# A minibinder against a bacterial DUF2939 domain-containing protein

Target sequence: MSTKAKLFSAIVFVAFSTWFYFTPHLAVSGMKSAAEEKDAAKLSDYVNFPALKESLKASFNAQLASEVAKEEGGNPFAALGAAMAAAFVNPMIDALVTPESLAMMMKGDKPQPAKKSEQTKPSDSDTDTSMSYESFDRFVVTVKKNGSTEEPLGLVFNRDGIFSWKLSALRLPM

Starting binder sequence: ESYMERIERTRDEFVERVEKETKDPELISFSRRLANIIVKAVEKAGDNIMEGIMLVLEIGRIAIKYAGDPEKALRLGEEVAN

Predicted structure:
Amino acid sequence: MSTKAKLFSAIVFVAFSTWFYFTPHLAVSGMKSAAEEKDAAKLSDYVNFPALKESLKASFNAQLASEVAKEEGGNPFAALGAAMAAAFVNPMIDALVTPESLAMMMKGDKPQPAKKSEQTKPSDSDTDTSMSYESFDRFVVTVKKNGSTEEPLGLVFNRDGIFSWKLSALRLPM
Amino acid sequence: ESYMERIERTRDEFVERVEKETKDPELISFSRRLANIIVKAVEKAGDNIMEGIMLVLEIGRIAIKYAGDPEKALRLGEEVAN
């Protein structure tokens, strides 16, 4: 085995490992591009809609259980209210969470601004975005308005194949 | 079907389901009024889908918290939607 063959193999290994590490960053970039194009079909390749909807419903159902538990005095109206609220909020989440709606949310601005003839600062510098692995299979993008005391929006991506990632949960600023 | 038409259809389907499940006119009226408040909040949020989701969840939480006082729940829900 020649020294040049060993050096070439090392370079290829480093290049592959670097690319593999950045696969979730590429997925986020691809999803952002799809959102800017308002391409719902392309955007759907980056989103696990069943998991996303279930995550939102689970968060609401946890709030329901908490509110009902506060009514330990045997308030039957609290349980009935929870059933009625779940019966409406769950279908409403299904109606709100669509590829088109998600594309609008990902841009952070109105979807159809007037065509720019001169460049104002693109990608509005009023937001602060951070990205990090939380585990081998989970990658979180955090978006926060600069100067805001509100909690940041979290976009949770899960590994959907060895090289692919899909948005699977939201961490809402609540 | 437009975005707001889908939201309004979801309201109508919910109210229809309530009417199938109960004959209590007070429960039907409360359900209709609450659903209308939620649709109003989504309409107010407009293109801000994040705000729409958060308003829906907040009004739902109010309805649960004040289930024993339906008129208070509706009043507080309306304040959120305004």

All structures and effects on binding described here are computed, and none has been measured in an experiment.

## Helix 3 and its neighbours

The first design changes the binder's N to D at position 48 and M to F at position 50, and is expected to be a stronger binder than the start. On helix 3, M50 lies against target M105, L153 and L172, whereas the new ring settles on target L170. An aromatic side chain may fill this hydrophobic patch better. Loop position 48 has no stable contact either way, though its share cannot be separated out. This design becomes the template, the best so far, on which further changes are made.

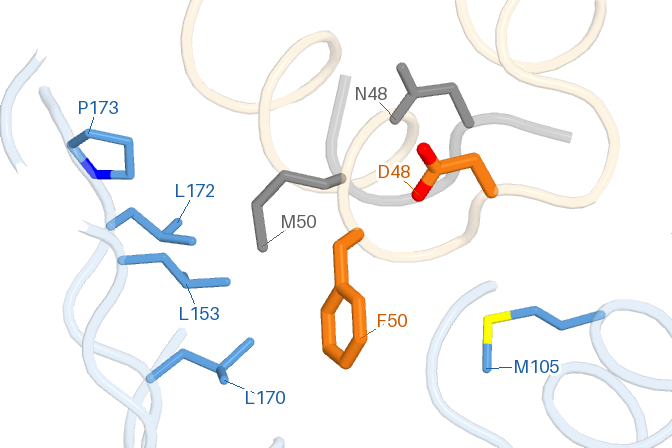
M to F at position 50 and N to D at position 48, with old side chains gray, new ones orange, and target residues including M105, L153 and L170 blue. Here and below, any dashes link polar atoms that lie close in one sampled model; the text counts only contacts that most of the models share.

Next come I to T at position 38, I to L at position 49 and G to A at position 52, which together are predicted to boost binding. Position 38, on helix 2, stays on target F88. On helix 3, position 49 keeps target S101 but trades M104 and M105 for L96, which position 52 only grazes before and after. Leucine may fit better here, and alanine generally steadies a helix more than glycine does. All three changes join the template.

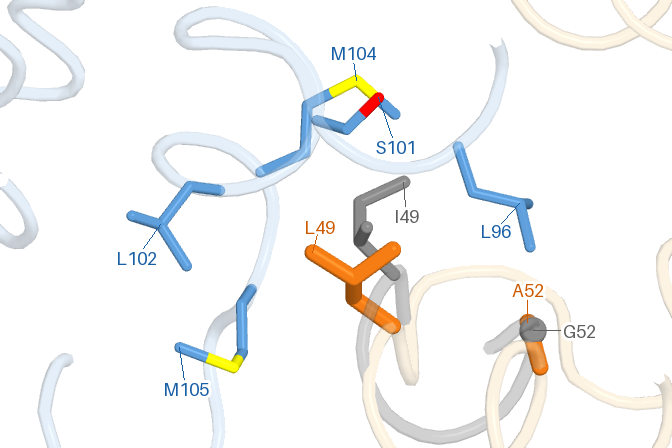
I to L at position 49 and G to A at position 52, near target L96, S101, M104 and M105.

With T to I at position 38, R to K at position 61 and I to L at position 64, the expectation is a weaker binder. Position 38 still meets target F88. Further along helix 3, the template's R61 forms a salt bridge with target E67, while lysine hydrogen-bonds to target Q63 instead. Leucine at 64 gains target G81 but loses F60 and A85. Either the lost charge pair or the altered packing could be responsible, and the template stands.

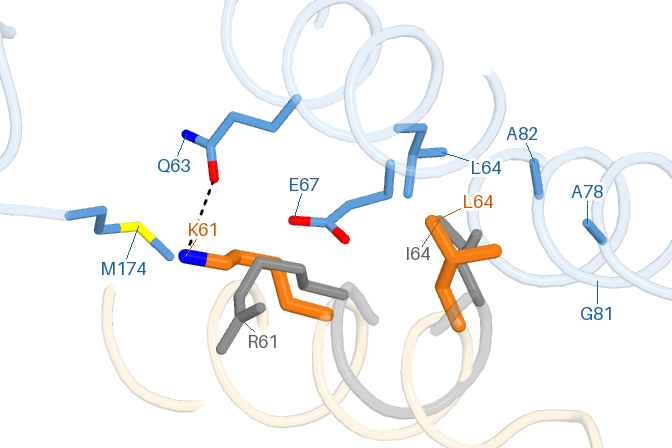
I to L at position 64 and R to K at position 61, with target Q63, L64, E67 and A82.

## Helix 1 and the contact with target E67

Changing R to V at position 6 and S to I at position 31 is predicted to diminish binding. From helix 1, R6 rests on target A95 and hydrogen-bonds to its backbone and to target T98 and S101. Valine's short, nonpolar side chain merely brushes A95. Isoleucine at 31, on helix 2, gains packing against target M84, but binder F30 loses its hold there. The new hydrophobic contacts apparently cannot pay for the lost polar ones.

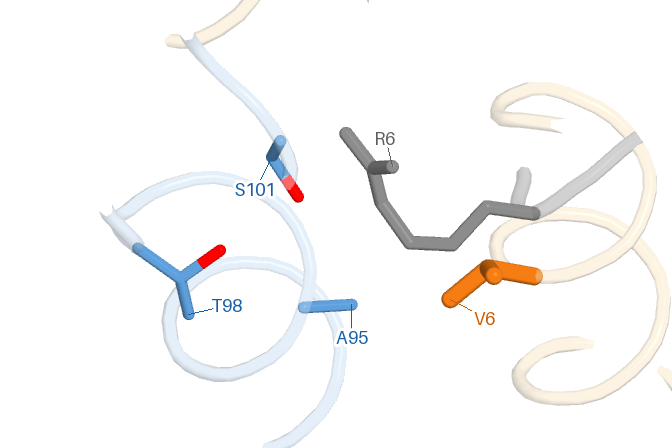
R to V at position 6, beside target A95, T98 and S101.

A design combining F to L at position 14, M to E at position 54 and R to Y at position 61 is expected to be a much weaker binder. Position 14 keeps target F88 and exchanges A87 for P91. Binder M54 lies on target L172 and P173, which glutamate hardly reaches, and a charge is probably unwelcome beside them. Tyrosine at 61 meets target F60, Q63 and M174 but gives up the E67 salt bridge. Any of the three could contribute.

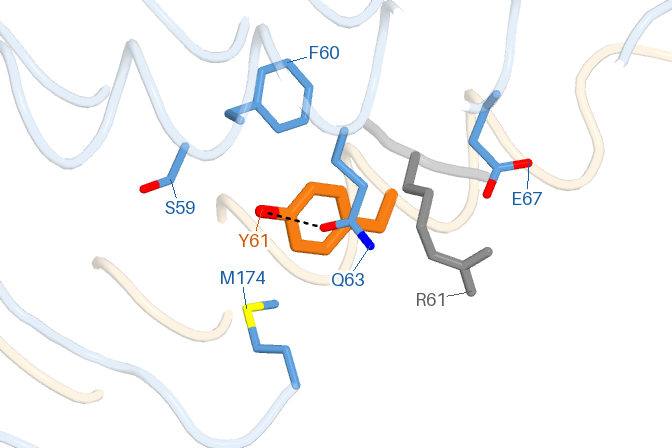
R to Y at position 61, among target F60, Q63, E67 and M174.

T to V at position 10 with E to S at position 58 leaves predicted binding about the same. Valine, close to threonine in shape, preserves the contacts with target P91 and M92 and adds F88. Position 58 only skims target M174 in either form. Neither the hydroxyl nor the charge seems essential, but without a clear gain the template is retained.

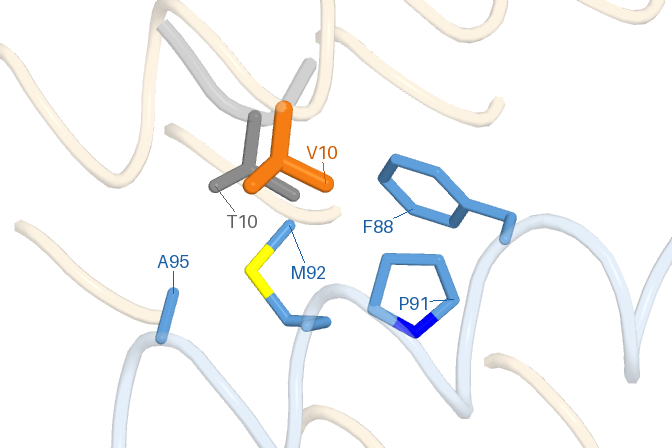
T to V at position 10, facing target F88, P91 and M92.

Pairing R to N at position 6 with R to Y at position 61 is predicted to diminish binding sharply. Asparagine, though polar, keeps none of the arginine's contacts with target A95, T98 and S101, which suggests that reach matters at position 6. Tyrosine again swaps the salt bridge for packing on target F60, Q63 and M174. Both arginines go at once, so the cost cannot be divided between them.

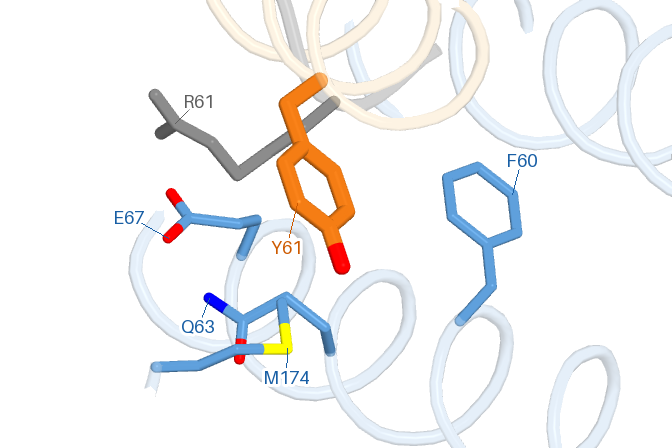
R to Y at position 61, shown with target F60, Q63, E67 and M174.

## The surface around target L96 and M105

The design with V to A at position 42 and V to L at position 80 is expected to be a weaker binder. V42, on helix 2, touches target L96, and alanine falls short of it. Position 80, on helix 4, has no lasting target contact with either side chain, so the lost packing at 42 is the likelier cause.

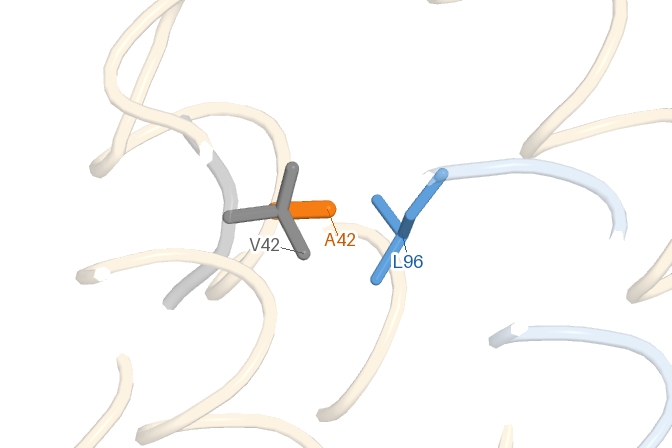
V to A at position 42, opposite target L96.

Y to W at position 3, R to L at position 61 and K to P at position 65 are together predicted to diminish binding greatly. Tryptophan keeps target L96 and S101 and adds M104 and M105. Leucine at 61 reaches target F60 and Q63 but cannot pair with E67. Position 65 is marginal to the interface, yet proline there may distort helix 3. The binder shifts on the target, and its I64 loses target A85.

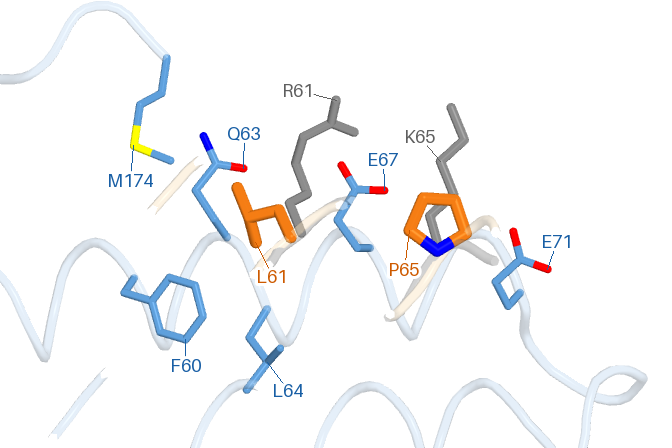
R to L at position 61 and K to P at position 65, near target F60, Q63, E67 and E71.

Another design carries T to Q at position 10, D to E at position 48 and F to Y at position 50, and it is expected to be a far weaker binder. Glutamine holds target P91 but loses M92, while glutamate at 48 gains only a glancing contact with target M105. In the template, F50 sits among target L153, L155 and L170, and tyrosine retains just L153. Its hydroxyl may be poorly tolerated among leucines, though the loss at position 10 could matter too.

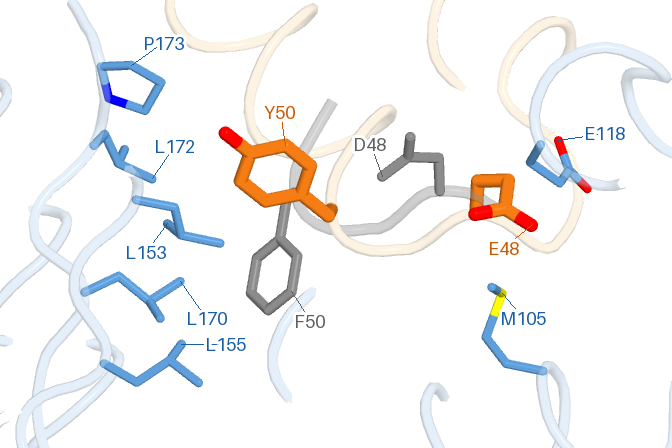
F to Y at position 50 and D to E at position 48, with target M105, L153, L155 and L170.

## The region around target N75 and F77

Changing Y to K at position 66 and A to G at position 67 is predicted to boost binding. Position 66, at the end of helix 3, has no persistent target contact before or after. In the following loop, A67 leans on target F77, whereas glycine makes a backbone hydrogen bond to target N75, perhaps helped by its greater conformational freedom.

The whole binder also moves. Its Y3 leaves target L96 for M92, A95 and P113, and its R6 lets go of target A95. The gain may therefore come from the new seating as much as from the local bond. Both changes enter the template, and comparisons now start from this pose.

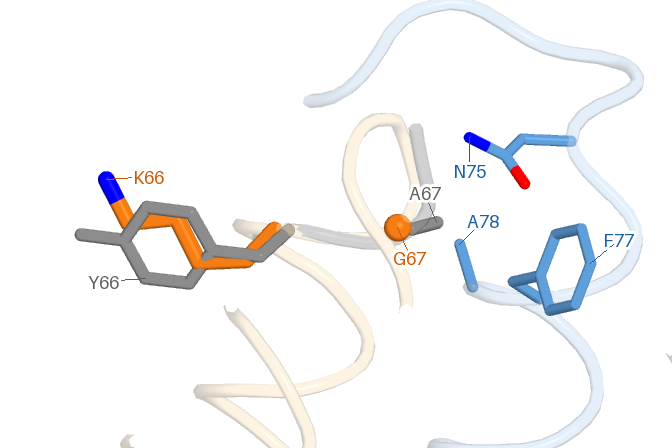
A to G at position 67 and Y to K at position 66, near target N75, F77 and A78, with the old binder laid onto the new pose.

L to I at position 57, A to E at position 63 and I to N at position 64 give what is expected to be a much weaker binder. Isoleucine at 57 keeps target F60 and L64 but misses V89. Glutamate at 63 makes fuller contact with target F77 and A78 than alanine does. Asparagine at 64, however, gives up the packing on target E67, V68 and A82, plausibly because a small polar group covers that surface poorly.

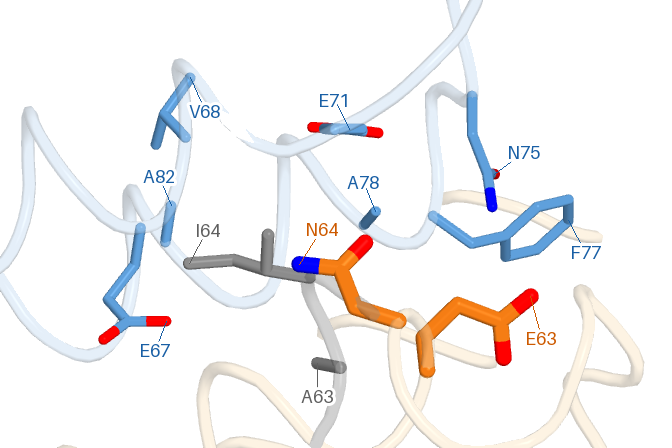
I to N at position 64 and A to E at position 63, with target E67, V68, F77, A78 and A82.

When F to V at position 30 accompanies P to Q at position 70, binding is predicted to diminish substantially. In the template, F30 on helix 2 covers target F77 and L80, and P70 on helix 4 also meets target F77. Neither replacement holds a stable contact, and the pose moves. This suggests that enclosing the target's F77 ring helps seat the binder.

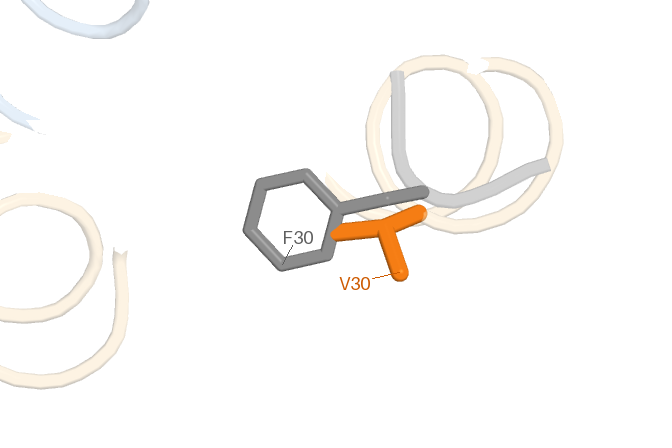
F to V at position 30, with the old binder laid onto the new pose and no target residue near enough to draw.

## The faces of helices 2 and 3

T to V at position 38 plus L to I at position 57 is expected to make a weaker binder. Valine keeps threonine's contacts with target M84 and F88. Isoleucine at 57 retains target F60 but loses L64 and V89. Both designs with this isoleucine lose target V89, so branching close to the backbone probably fits the site less well. Binder R61 regains its salt bridge with target E67 without rescuing the design.

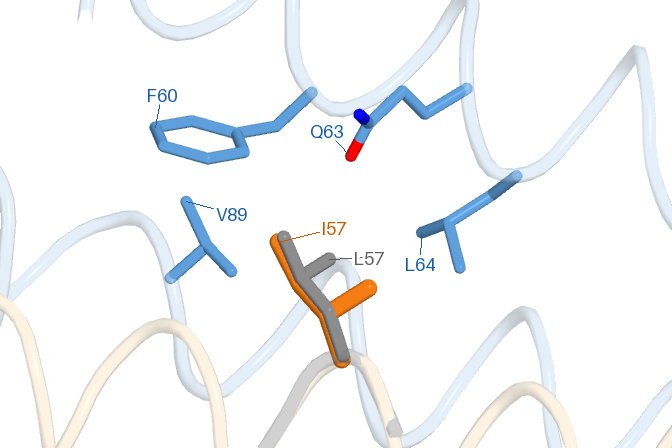
L to I at position 57, against target F60, L64 and V89.

The combination of F to L at position 30 and A to V at position 52 is predicted to diminish binding severely. The template's F30 contacts target F77 and L80, and its A52 just reaches target M92. The variant cannot be placed reliably on the target, so there are no new contacts to interpret. Loss of the ring and crowding at 52 are both possible explanations.

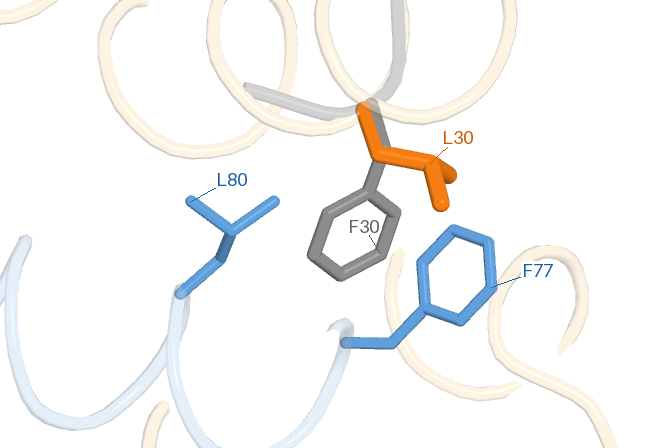
F to L at position 30, near target F77 and L80, with the variant laid onto the template's pose.

## Helix 4 and the ends of helix 3

With V to L at position 80 and N to Q at position 82, predicted binding is essentially unchanged, and the template is kept. Neither binder position engages the target steadily, before or after. This fits the earlier inference that shortening V42 was the costly change when it came with leucine at 80.

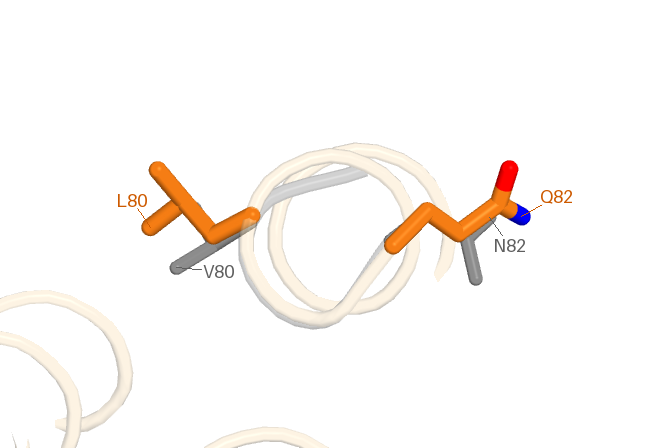
V to L at position 80 and N to Q at position 82, with no target residue close enough to show.

A design with L to K at position 49 and I to M at position 64 is expected to be a weaker binder. In the current pose, binder L49 touches target A95, L96 and the loop from P111 to P113, and its backbone hydrogen-bonds to that of P111. Lysine keeps only A95 and L96. Methionine at 64 preserves the contacts with target E67, V68 and A82, which points to release of the loop as the likelier cause.

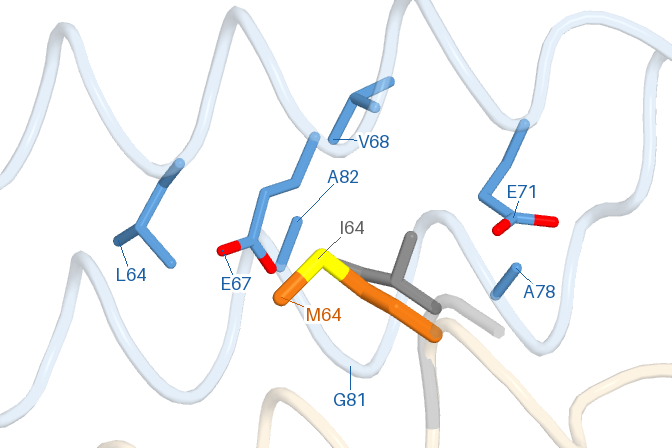
I to M at position 64, among target E67, V68 and A82.

A to S at position 63 together with P to L at position 70 is predicted to have little effect on binding. Serine, like alanine, only skirts target F77, A78 and G81, and leucine touches F77 more lightly than proline does. Binder G67 loses its bond to target N75, while binder I7, F50 and I64 pick up target M92, L153 and A78, respectively. These differences may cancel, and the changes are not kept.

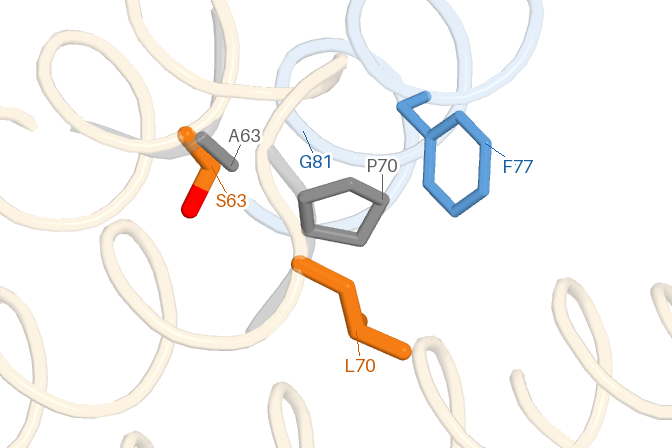
A to S at position 63 and P to L at position 70, beside target F77 and G81.

## The whole interface

The best design overall is the template completed by Y to K at position 66 and A to G at position 67. It also carries T38, D48, L49, F50 and A52, and is expected to be a far stronger binder than the start, with a confidently modelled interface.

Final binder sequence: ESYMERIERTRDEFVERVEKETKDPELISFSRRLANITVKAVEKAGDDLFEAIMLVLEIGRIAIKKGGDPEKALRLGEEVAN

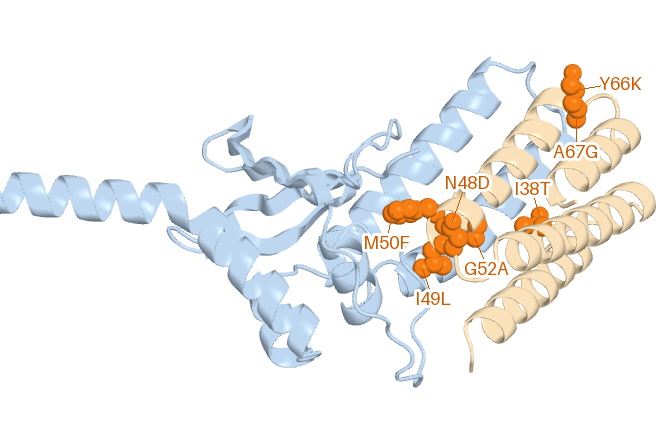
The final complex, with the target pale blue, the binder pale orange and side chains that differ from the start as orange spheres.

The predictions favor a broad hydrophobic face with polar contacts at its edges, though the changes come in groups and each positional preference is an inference. Binder helices 1 and 2 cover target M84 and F88 through residues including I7, F14, L34 and T38. Along helix 3, the favored side chains are leucine at 49 for the target's P111 loop, phenylalanine at 50 for the patch around target M105 and L172, leucine at 57 for target F60, L64 and V89, and a hydrophobic residue such as isoleucine at 64. Phenylalanine at 30 suits target F77 and L80, and glycine at 67, alongside lysine at 66, brings the backbone to target N75.

At the edges, the predictions favor long, positively charged arginines at binder positions 6 and 61, which in the final pose meet target D94 and E67, while binder D48 pairs with target K110. They argue against replacing those arginines, shrinking the side chains at 30 or 42, using isoleucine at 57, adding polar or charged groups at 49, 50, 54 or 64, and putting proline into helix 3.